Shaping a minibinder against KlcA

The target is the antirestriction protein KlcA from Xenorhabdus, or possibly one domain of it: MLSGIEPITKKEIRYDRMLAFLPRHFGHYFMNAETYLYNWMDRYAEDYNGDSYSYYELSNQSILICPDSGYSLWSENGSSFKDLSPEQVGITATLFLLNHFIFKTYEQEPKMSEQFSQKYEGLMDYGAGLGQEIWTPIRALID

The starting design is a helical minibinder of 94 residues: DDRIALLLNIDRVVRKAIRSYNKEHGMPSSARIAFEEEFADELSELFEEAEDFDDPDELFERLEEILERLFRKYGIDSDFFDEFIDRLERHFRR

Predicted structure:
Amino acid sequence: MLSGIEPITKKEIRYDRMLAFLPRHFGHYFMNAETYLYNWMDRYAEDYNGDSYSYYELSNQSILICPDSGYSLWSENGSSFKDLSPEQVGITATLFLLNHFIFKTYEQEPKMSEQFSQKYEGLMDYGAGLGQEIWTPIRALID
Amino acid sequence: DDRIALLLNIDRVVRKAIRSYNKEHGMPSSARIAFEEEFADELSELFEEAEDFDDPDELFERLEEILERLFRKYGIDSDFFDEFIDRLERHFRR
Repeated sequence: MLSGIEPITKKEIRYDRMLAFLPRHFGHYFMNAETYLYNWMDRYAEDYNGDSYSYYELSNQSILICPDSGYSLWSENGSSFKDLSPEQVGITATLFLLNHFIFKTYEQEPKMSEQFSQKYEGLMDYGAGLGQEIWTPIRALID
Repeated sequence: DDRIALLLNIDRVVRKAIRSYNKEHGMPSSARIAFEEEFADELSELFEEAEDFDDPDELFERLEEILERLFRKYGIDSDFFDEFIDRLERHFRR
């Protein structure tokens, strides 16, 4: 165990606070974020036909959005993995979501883009801390 | 808070409608995705305009203009548009 490295924890957003989650983290893009997530899941999650989502804020100021179910995923880089857990799917989808908004905001809203980059790196750190068995498929899908 | 909830619900209702249309009429997935992204962009702009939330009738007129333009752009049947707009008005203006 590496002493001196604080574990990254996640806190589930309560139902009565979920309305504010997307505007807090995506600003005026909050509807775009929801649209992108749903279309990403439609395309890359096998047998996906809608789901319920849980929202998390991480202790390093990042975020995570997880479906209730696990799915098999594929990505445009040719990677494919069967039966990933809800958390593995959530980390993958949230990383793609954040990356999309990094580049959407890069030229016109560079401060917002930097905030998305910091969240992306924070979620990468969280995922890497879950252990190689959990992290390796996620890392391969986003490569 | 109330206008965040309103816009999210409008976006979700419109997304559901376009996906239902796609199932019935075979709209290409790329066209459906482009529609949904363009509508979300329009709603993002409305959210940033403070005056759009001073008058509910003005908000609905803006939404109708946006939806009419997008339905026409993507070739969505005018009867479907008319029925959807009537349903949207009844649902959200009450």

The site on the target consists of L19, P23, F30, M31, N32, E34, T35, Y38, N39, D42 and K104 in helices, and H28 and Y29 in a loop. The binder's first helix lays I4, L7 and L8 against the hydrophobic patch around target F30 and M31, then brings D11, R12, R15 and R19 to the more polar stretch from target E34 to D42. Its second helix runs from target N39 past N32 to H28.

All structures and outcomes here come from computation, and none from experiment. Each round alters the working design, the best one so far, and is compared with it. Changes always refer to binder residues.

Round 1. What does E36K do to the starting design?

Prediction: It is expected to reduce affinity greatly. Binder E36, in the second helix, hydrogen bonds to target N39, and with lysine there the complex can no longer be modelled reliably. Lysine cannot accept a hydrogen bond, and it adds positive charge near binder R19 and R32, which also reach N39. Either could explain the loss.

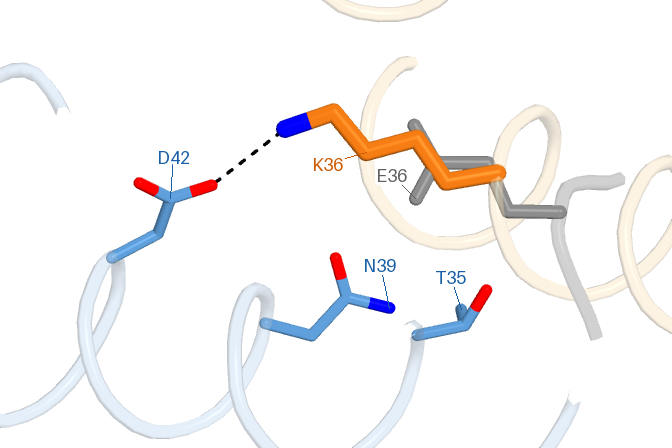
E36K beside target T35, N39 and D42, with the old side chain gray, the new one orange and target residues blue. Each close-up shows one of several predicted models, with close polar atoms joined by dashes; the discussion ignores those that don't recur across predictions.

Round 2. How does A5L/A40Y fare?

Prediction: A large drop in affinity is expected. Binder A5 only grazes target L19, while A40 sits against target N32. With both enlarged, no dependable binding arrangement emerges. A tyrosine may be too bulky for the space an alanine fills, though the pair does not reveal which change is responsible.

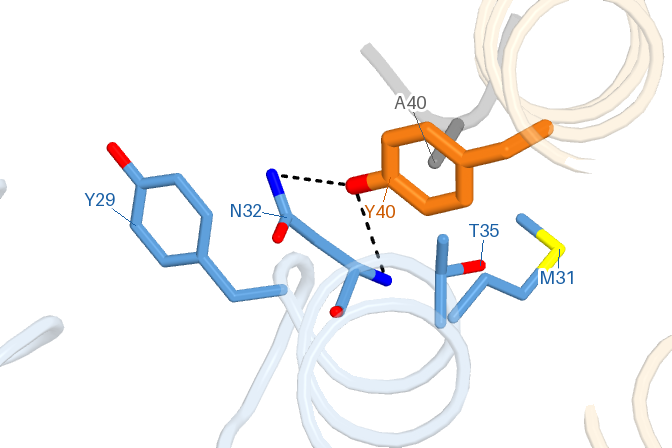
A40Y with target Y29, M31, N32 and T35.

Round 3. What follows from L7Q/E48R?

Prediction: These changes are expected to reduce affinity sharply. Binder L7 rests against target M31 and E48 against target H28, and the variant has no clear placement on the target. Glutamine puts a polar amide into a hydrophobic contact, a plausible cost, but the charge reversal at 48 arrives with it.

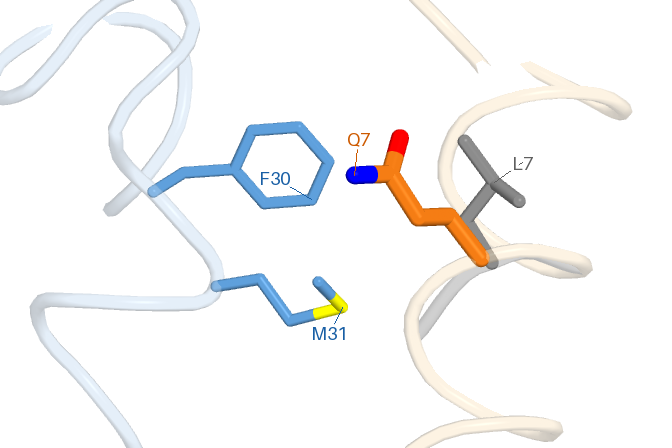
L7Q with target F30 and M31.

Round 4. What is the effect of R32N/L43W?

Prediction: Affinity is expected to fall far below that of the working design. Binder R32 hydrogen bonds to target N39 and L43 lies against target M31; afterwards, the binder's position is uncertain. Asparagine may be too short to keep the bond, and tryptophan may crowd the methionine.

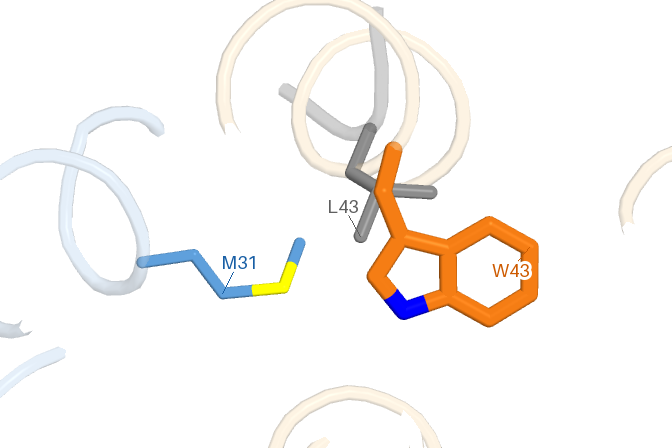
L43W with target M31.

Round 5. What happens with L8F/E48D?

Prediction: The pair is expected to reduce affinity severely, so the starting design remains the working design. Binder L8 contacts target F30 and E48 contacts target H28, but the variant yields no trustworthy complex. A rigid ring may fit poorly in place of leucine, or the shorter acid may serve H28 less well.

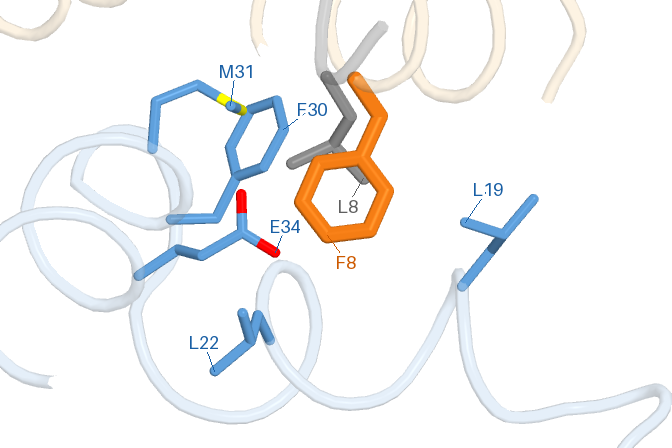
L8F with target L19, L22, F30, M31 and E34.

Round 6. How does D11L affect the design?

Prediction: It is expected to enhance affinity greatly. Binder D11, in the first helix, touches target M31 and hydrogen bonds to T35, but holds its negative charge close to target E34. Leucine keeps the M31 contact and removes that repulsion. Binder R32 also gains a salt bridge to target D42, while the hydrogen bonds from positions 11 and 15 to T35 disappear. Relieving the charge conflict and giving methionine a hydrophobic neighbour apparently outweigh those bonds. D11L is carried forward.

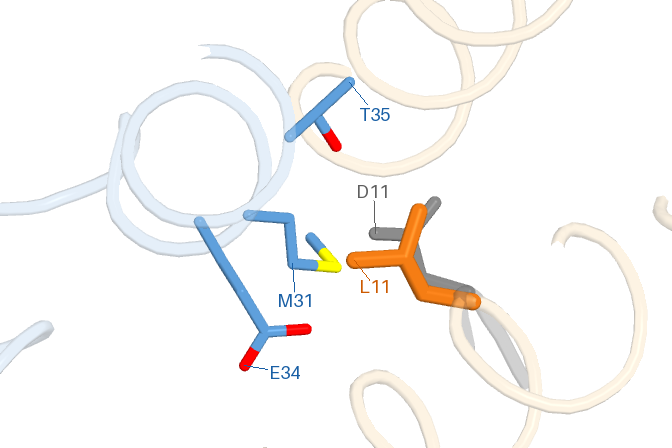
D11L with target M31, E34 and T35.

Round 7. What does E48P do to the new working design?

Prediction: Proline is expected to reduce affinity. Position 48, in the second helix, loses its contact with target H28. Binder S44 gains a hydrogen bond to target N32, but E36 loses its bond to target N39. Proline lacks the backbone NH that a helix uses, so a local distortion may be spreading along the interface.

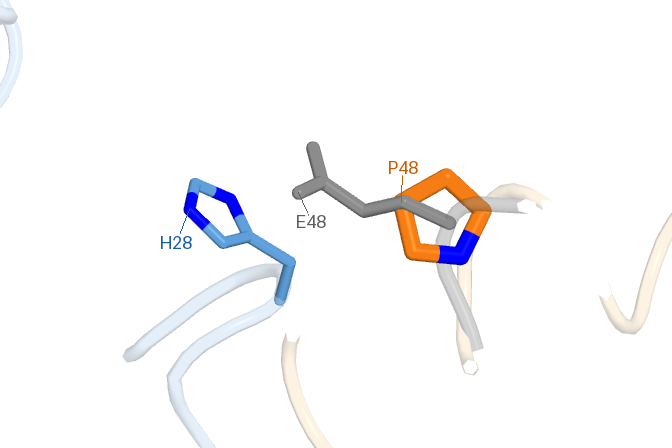
E48P with target H28.

Round 8. What comes of F47I/E48D?

Prediction: Lower affinity is expected. Binder F47 spans target H28 and F30, whereas isoleucine reaches only F30, and D48 no longer holds against H28. Binder S44 gains a hydrogen bond to target N32, but I4 loses contact with target L19 and D41 loses its salt bridge to target K104. Both replacements withdraw from the histidine, and their shares of the loss cannot be separated.

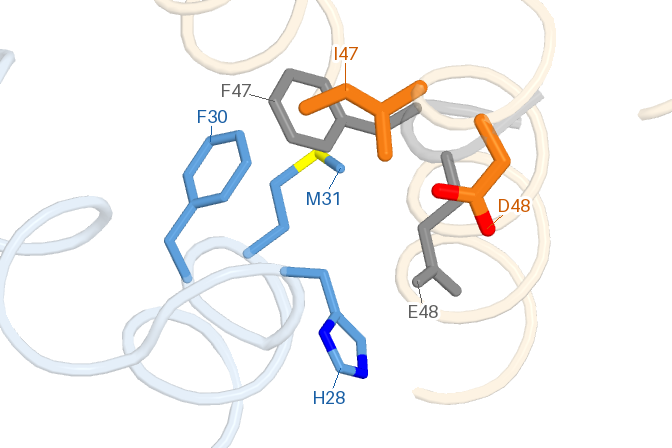
F47I/E48D with target H28, F30 and M31.

Round 9. How does E37Y/E48T compare?

Prediction: Affinity is expected to stay about the same, and the pair is not kept. Binder E37 scarcely reaches target T35, while tyrosine lies against both target T35 and Y36. Threonine at 48 preserves the H28 contact, and the salt bridge from binder R32 to target D42 is lost. Added contact surface does not necessarily bring a net gain.

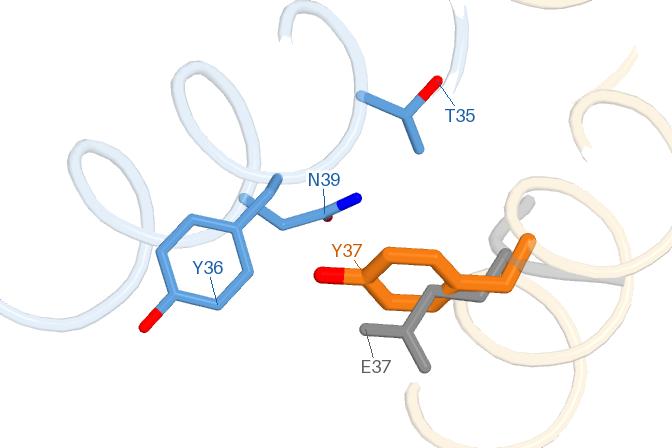
E37Y with target T35, Y36 and N39.

Round 10. What is the result of I33V/F47Y?

Prediction: Together they are expected to enhance affinity. Both lie in the second helix and keep their partners: valine still touches target N39, and tyrosine still spans target H28 and F30. The bridge from binder R32 to target D42 is lost. A ring with a polar hydroxyl may suit the histidine's surroundings, but the contacts do not explain the gain, and neither change can take sole credit. Both join D11L in the working design.

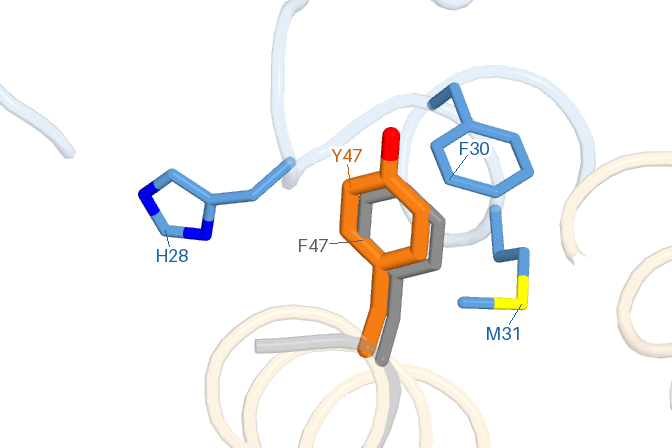
F47Y with target H28, F30 and M31.

Round 11. What does E48R do by itself?

Prediction: Little change in affinity is expected, and E48 stays. Arginine rests against target H28 as glutamate does, so this contact seems indifferent to the sign of the charge. That casts suspicion on L7Q for the loss in round 3, although the design has changed since then.

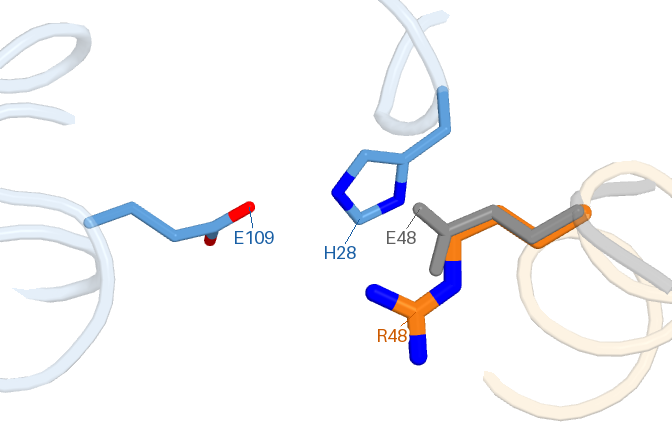
E48R with target H28 and E109.

Round 12. What about I4V/L7M?

Prediction: The pair is expected to leave affinity essentially unchanged and is not adopted. Valine at binder position 4 keeps isoleucine's contacts with target L19, P23 and F30, and methionine at 7 still meets target M31. This end of the first helix appears to accept modest changes of shape among hydrophobic side chains.

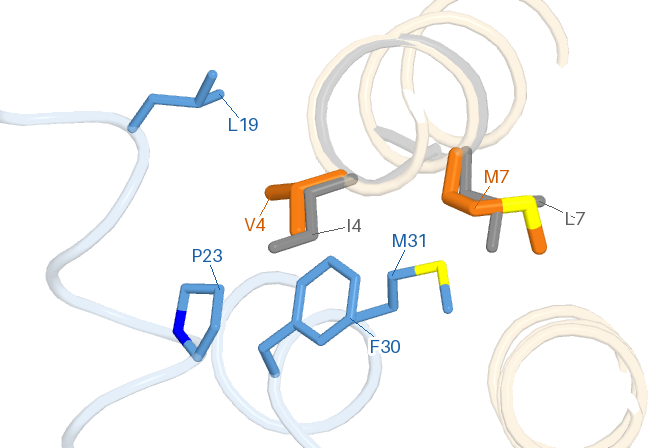
I4V/L7M with target L19, P23, F30 and M31.

Round 13. How does the design respond to R32L?

Prediction: This change is expected to reduce affinity. Binder R32 hydrogen bonds to target N39, while leucine makes no lasting contact with the target. Binder R15 shifts to target N39 and D42, giving up its salt bridge to E34. Binder V33 also loses contact with N39, and S44 loses a hydrogen bond to target H28. A long, polar side chain at 32 seems to support the wider network, which would also fit the result with asparagine in round 4.

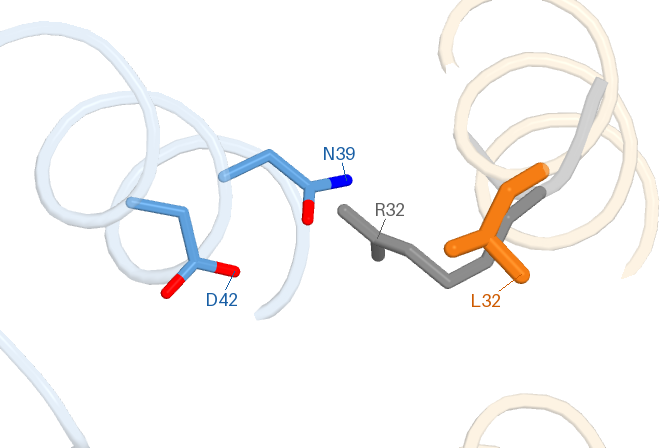
R32L with target N39 and D42.

Round 14. What effect does E37P have?

Prediction: A steep reduction in affinity is expected. Binder E37 only brushes target T35, yet with proline the binder finds no reliable placement. Since tyrosine is tolerated here in round 9, the likely cause is the backbone: proline may disrupt the second helix right beside E36 and close to A40 and D41.

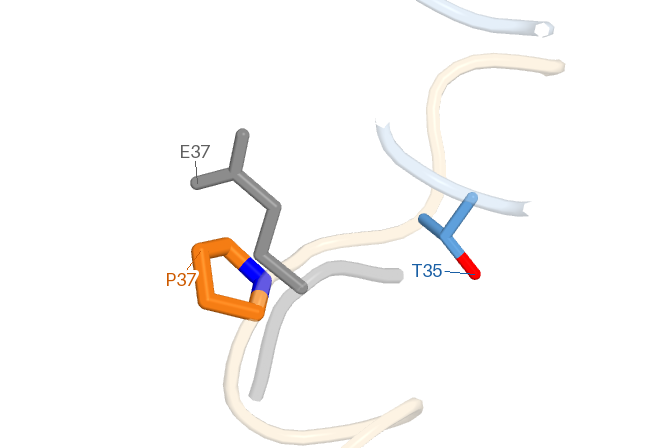
E37P with target T35.

Round 15. How does L7M/F84L perform?

Prediction: No appreciable shift in affinity is expected, so the working design stands. Methionine keeps the contact with target M31, and binder position 84, in the fourth helix, stays clear of the target with either residue. Binder R15 gains contact with target E34, while Y47 loses its contact with target H28 and S44 loses a hydrogen bond to it. Some loosening around H28 is apparently tolerable.

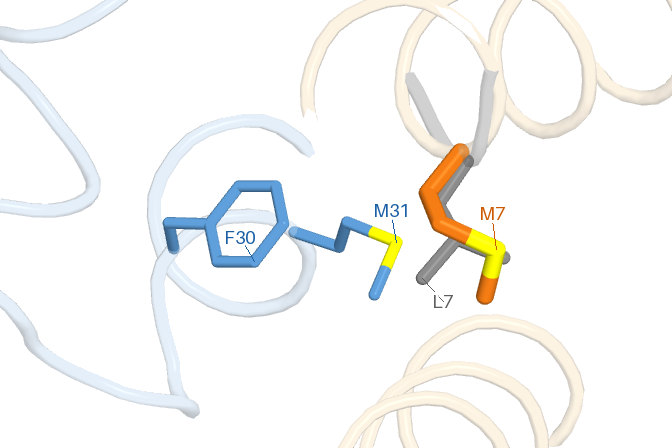
L7M with target F30 and M31.

Round 16. What happens when L7M/E48R are combined?

Prediction: Affinity is expected to remain much as it is, and neither change is kept. Binder M7 meets target M31 and R48 meets target H28, just as their predecessors do. Binder S44 again gives up a hydrogen bond to H28 without an evident net cost.

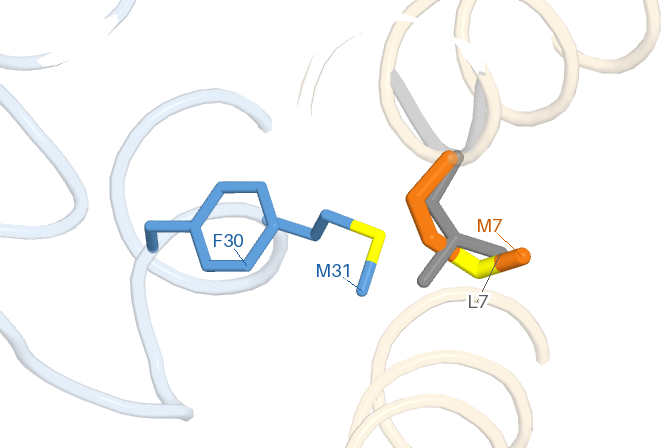
L7M with target F30 and M31.

Round 17. What does K16S do?

Prediction: It is expected to make little difference to affinity, and K16 is retained. Although binder position 16 follows R15 in the first helix, neither lysine nor serine engages the target consistently, which probably explains why its charge is dispensable.

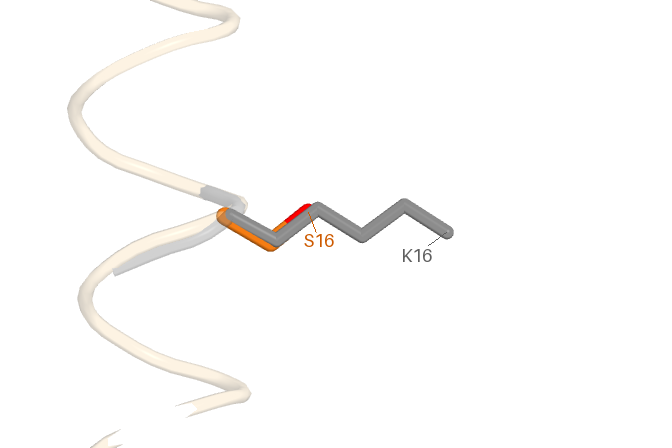
K16S, with no target residue near enough to be drawn.

Round 18. What is the outcome of L7M/R87E?

Prediction: The pair is expected to have about the same affinity as the working design and is not carried forward. Methionine again maintains the contact with target M31. Binder position 87, in the fourth helix, has no regular partner on the target before or after its charge is reversed.

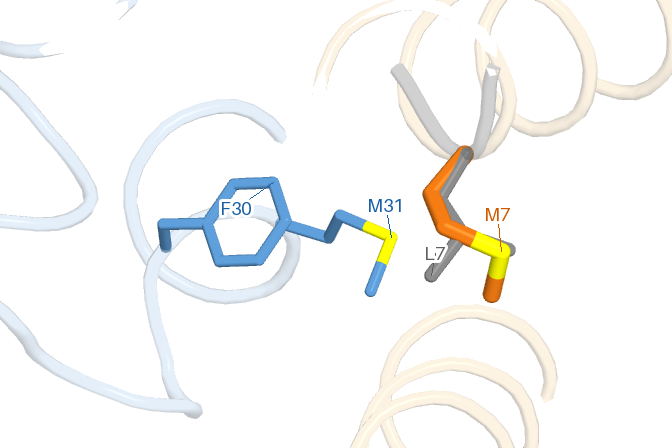
L7M with target F30 and M31.

The best design overall comes from round 10 and carries D11L/I33V/F47Y. Its interface is modelled with confidence, and its affinity is expected to be far greater than that of the starting design.

Its sequence is: DDRIALLLNILRVVRKAIRSYNKEHGMPSSARVAFEEEFADELSELYEEAEDFDDPDELFERLEEILERLFRKYGIDSDFFDEFIDRLERHFRR

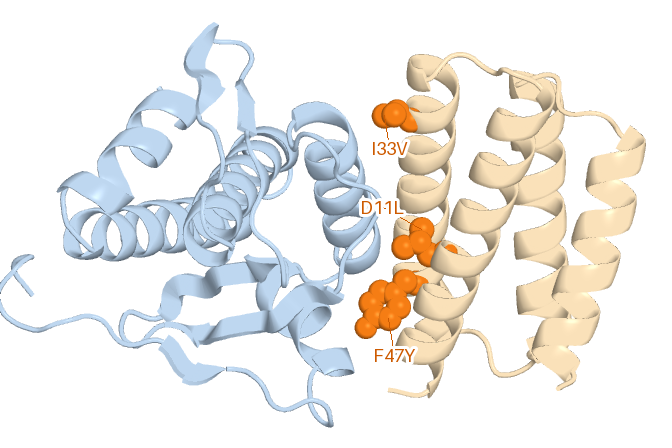
The whole final complex, with the target pale blue, the binder pale orange and the side chains that differ from the start as orange spheres.

The predictions favor a binder that covers the target's hydrophobic patch with moderately sized nonpolar side chains. Binder I4, A5 and L8 cover target L19, P23 and F30, while L7, L11 and L43 surround target M31. Valine at 4 and methionine at 7 are tolerated. The clearest gain comes from leucine at 11, in place of an acid beside target E34.

On the polar side, the favored design has arginines at binder positions 12 and 15 facing target E34, and R19 pairing with target D42. Binder R19, R32 and E36 hydrogen bond to target N39, with V33 alongside, and binder D41 links target N32 and K104. Of these, R32 and E36 each show a predicted cost when replaced alone. At the target's H28 loop, the predictions favor an aromatic ring at binder position 47, best as tyrosine together with V33, and accept glutamate, arginine or threonine at 48.

They argue against a negative charge at binder position 11, lysine at 36, leucine at 32, and proline at 37 or 48. Glutamine at 7, large rings at 8, 40 or 43, isoleucine at 47 and aspartate at 48 also call for caution, though each appears only in a pair with reduced predicted affinity.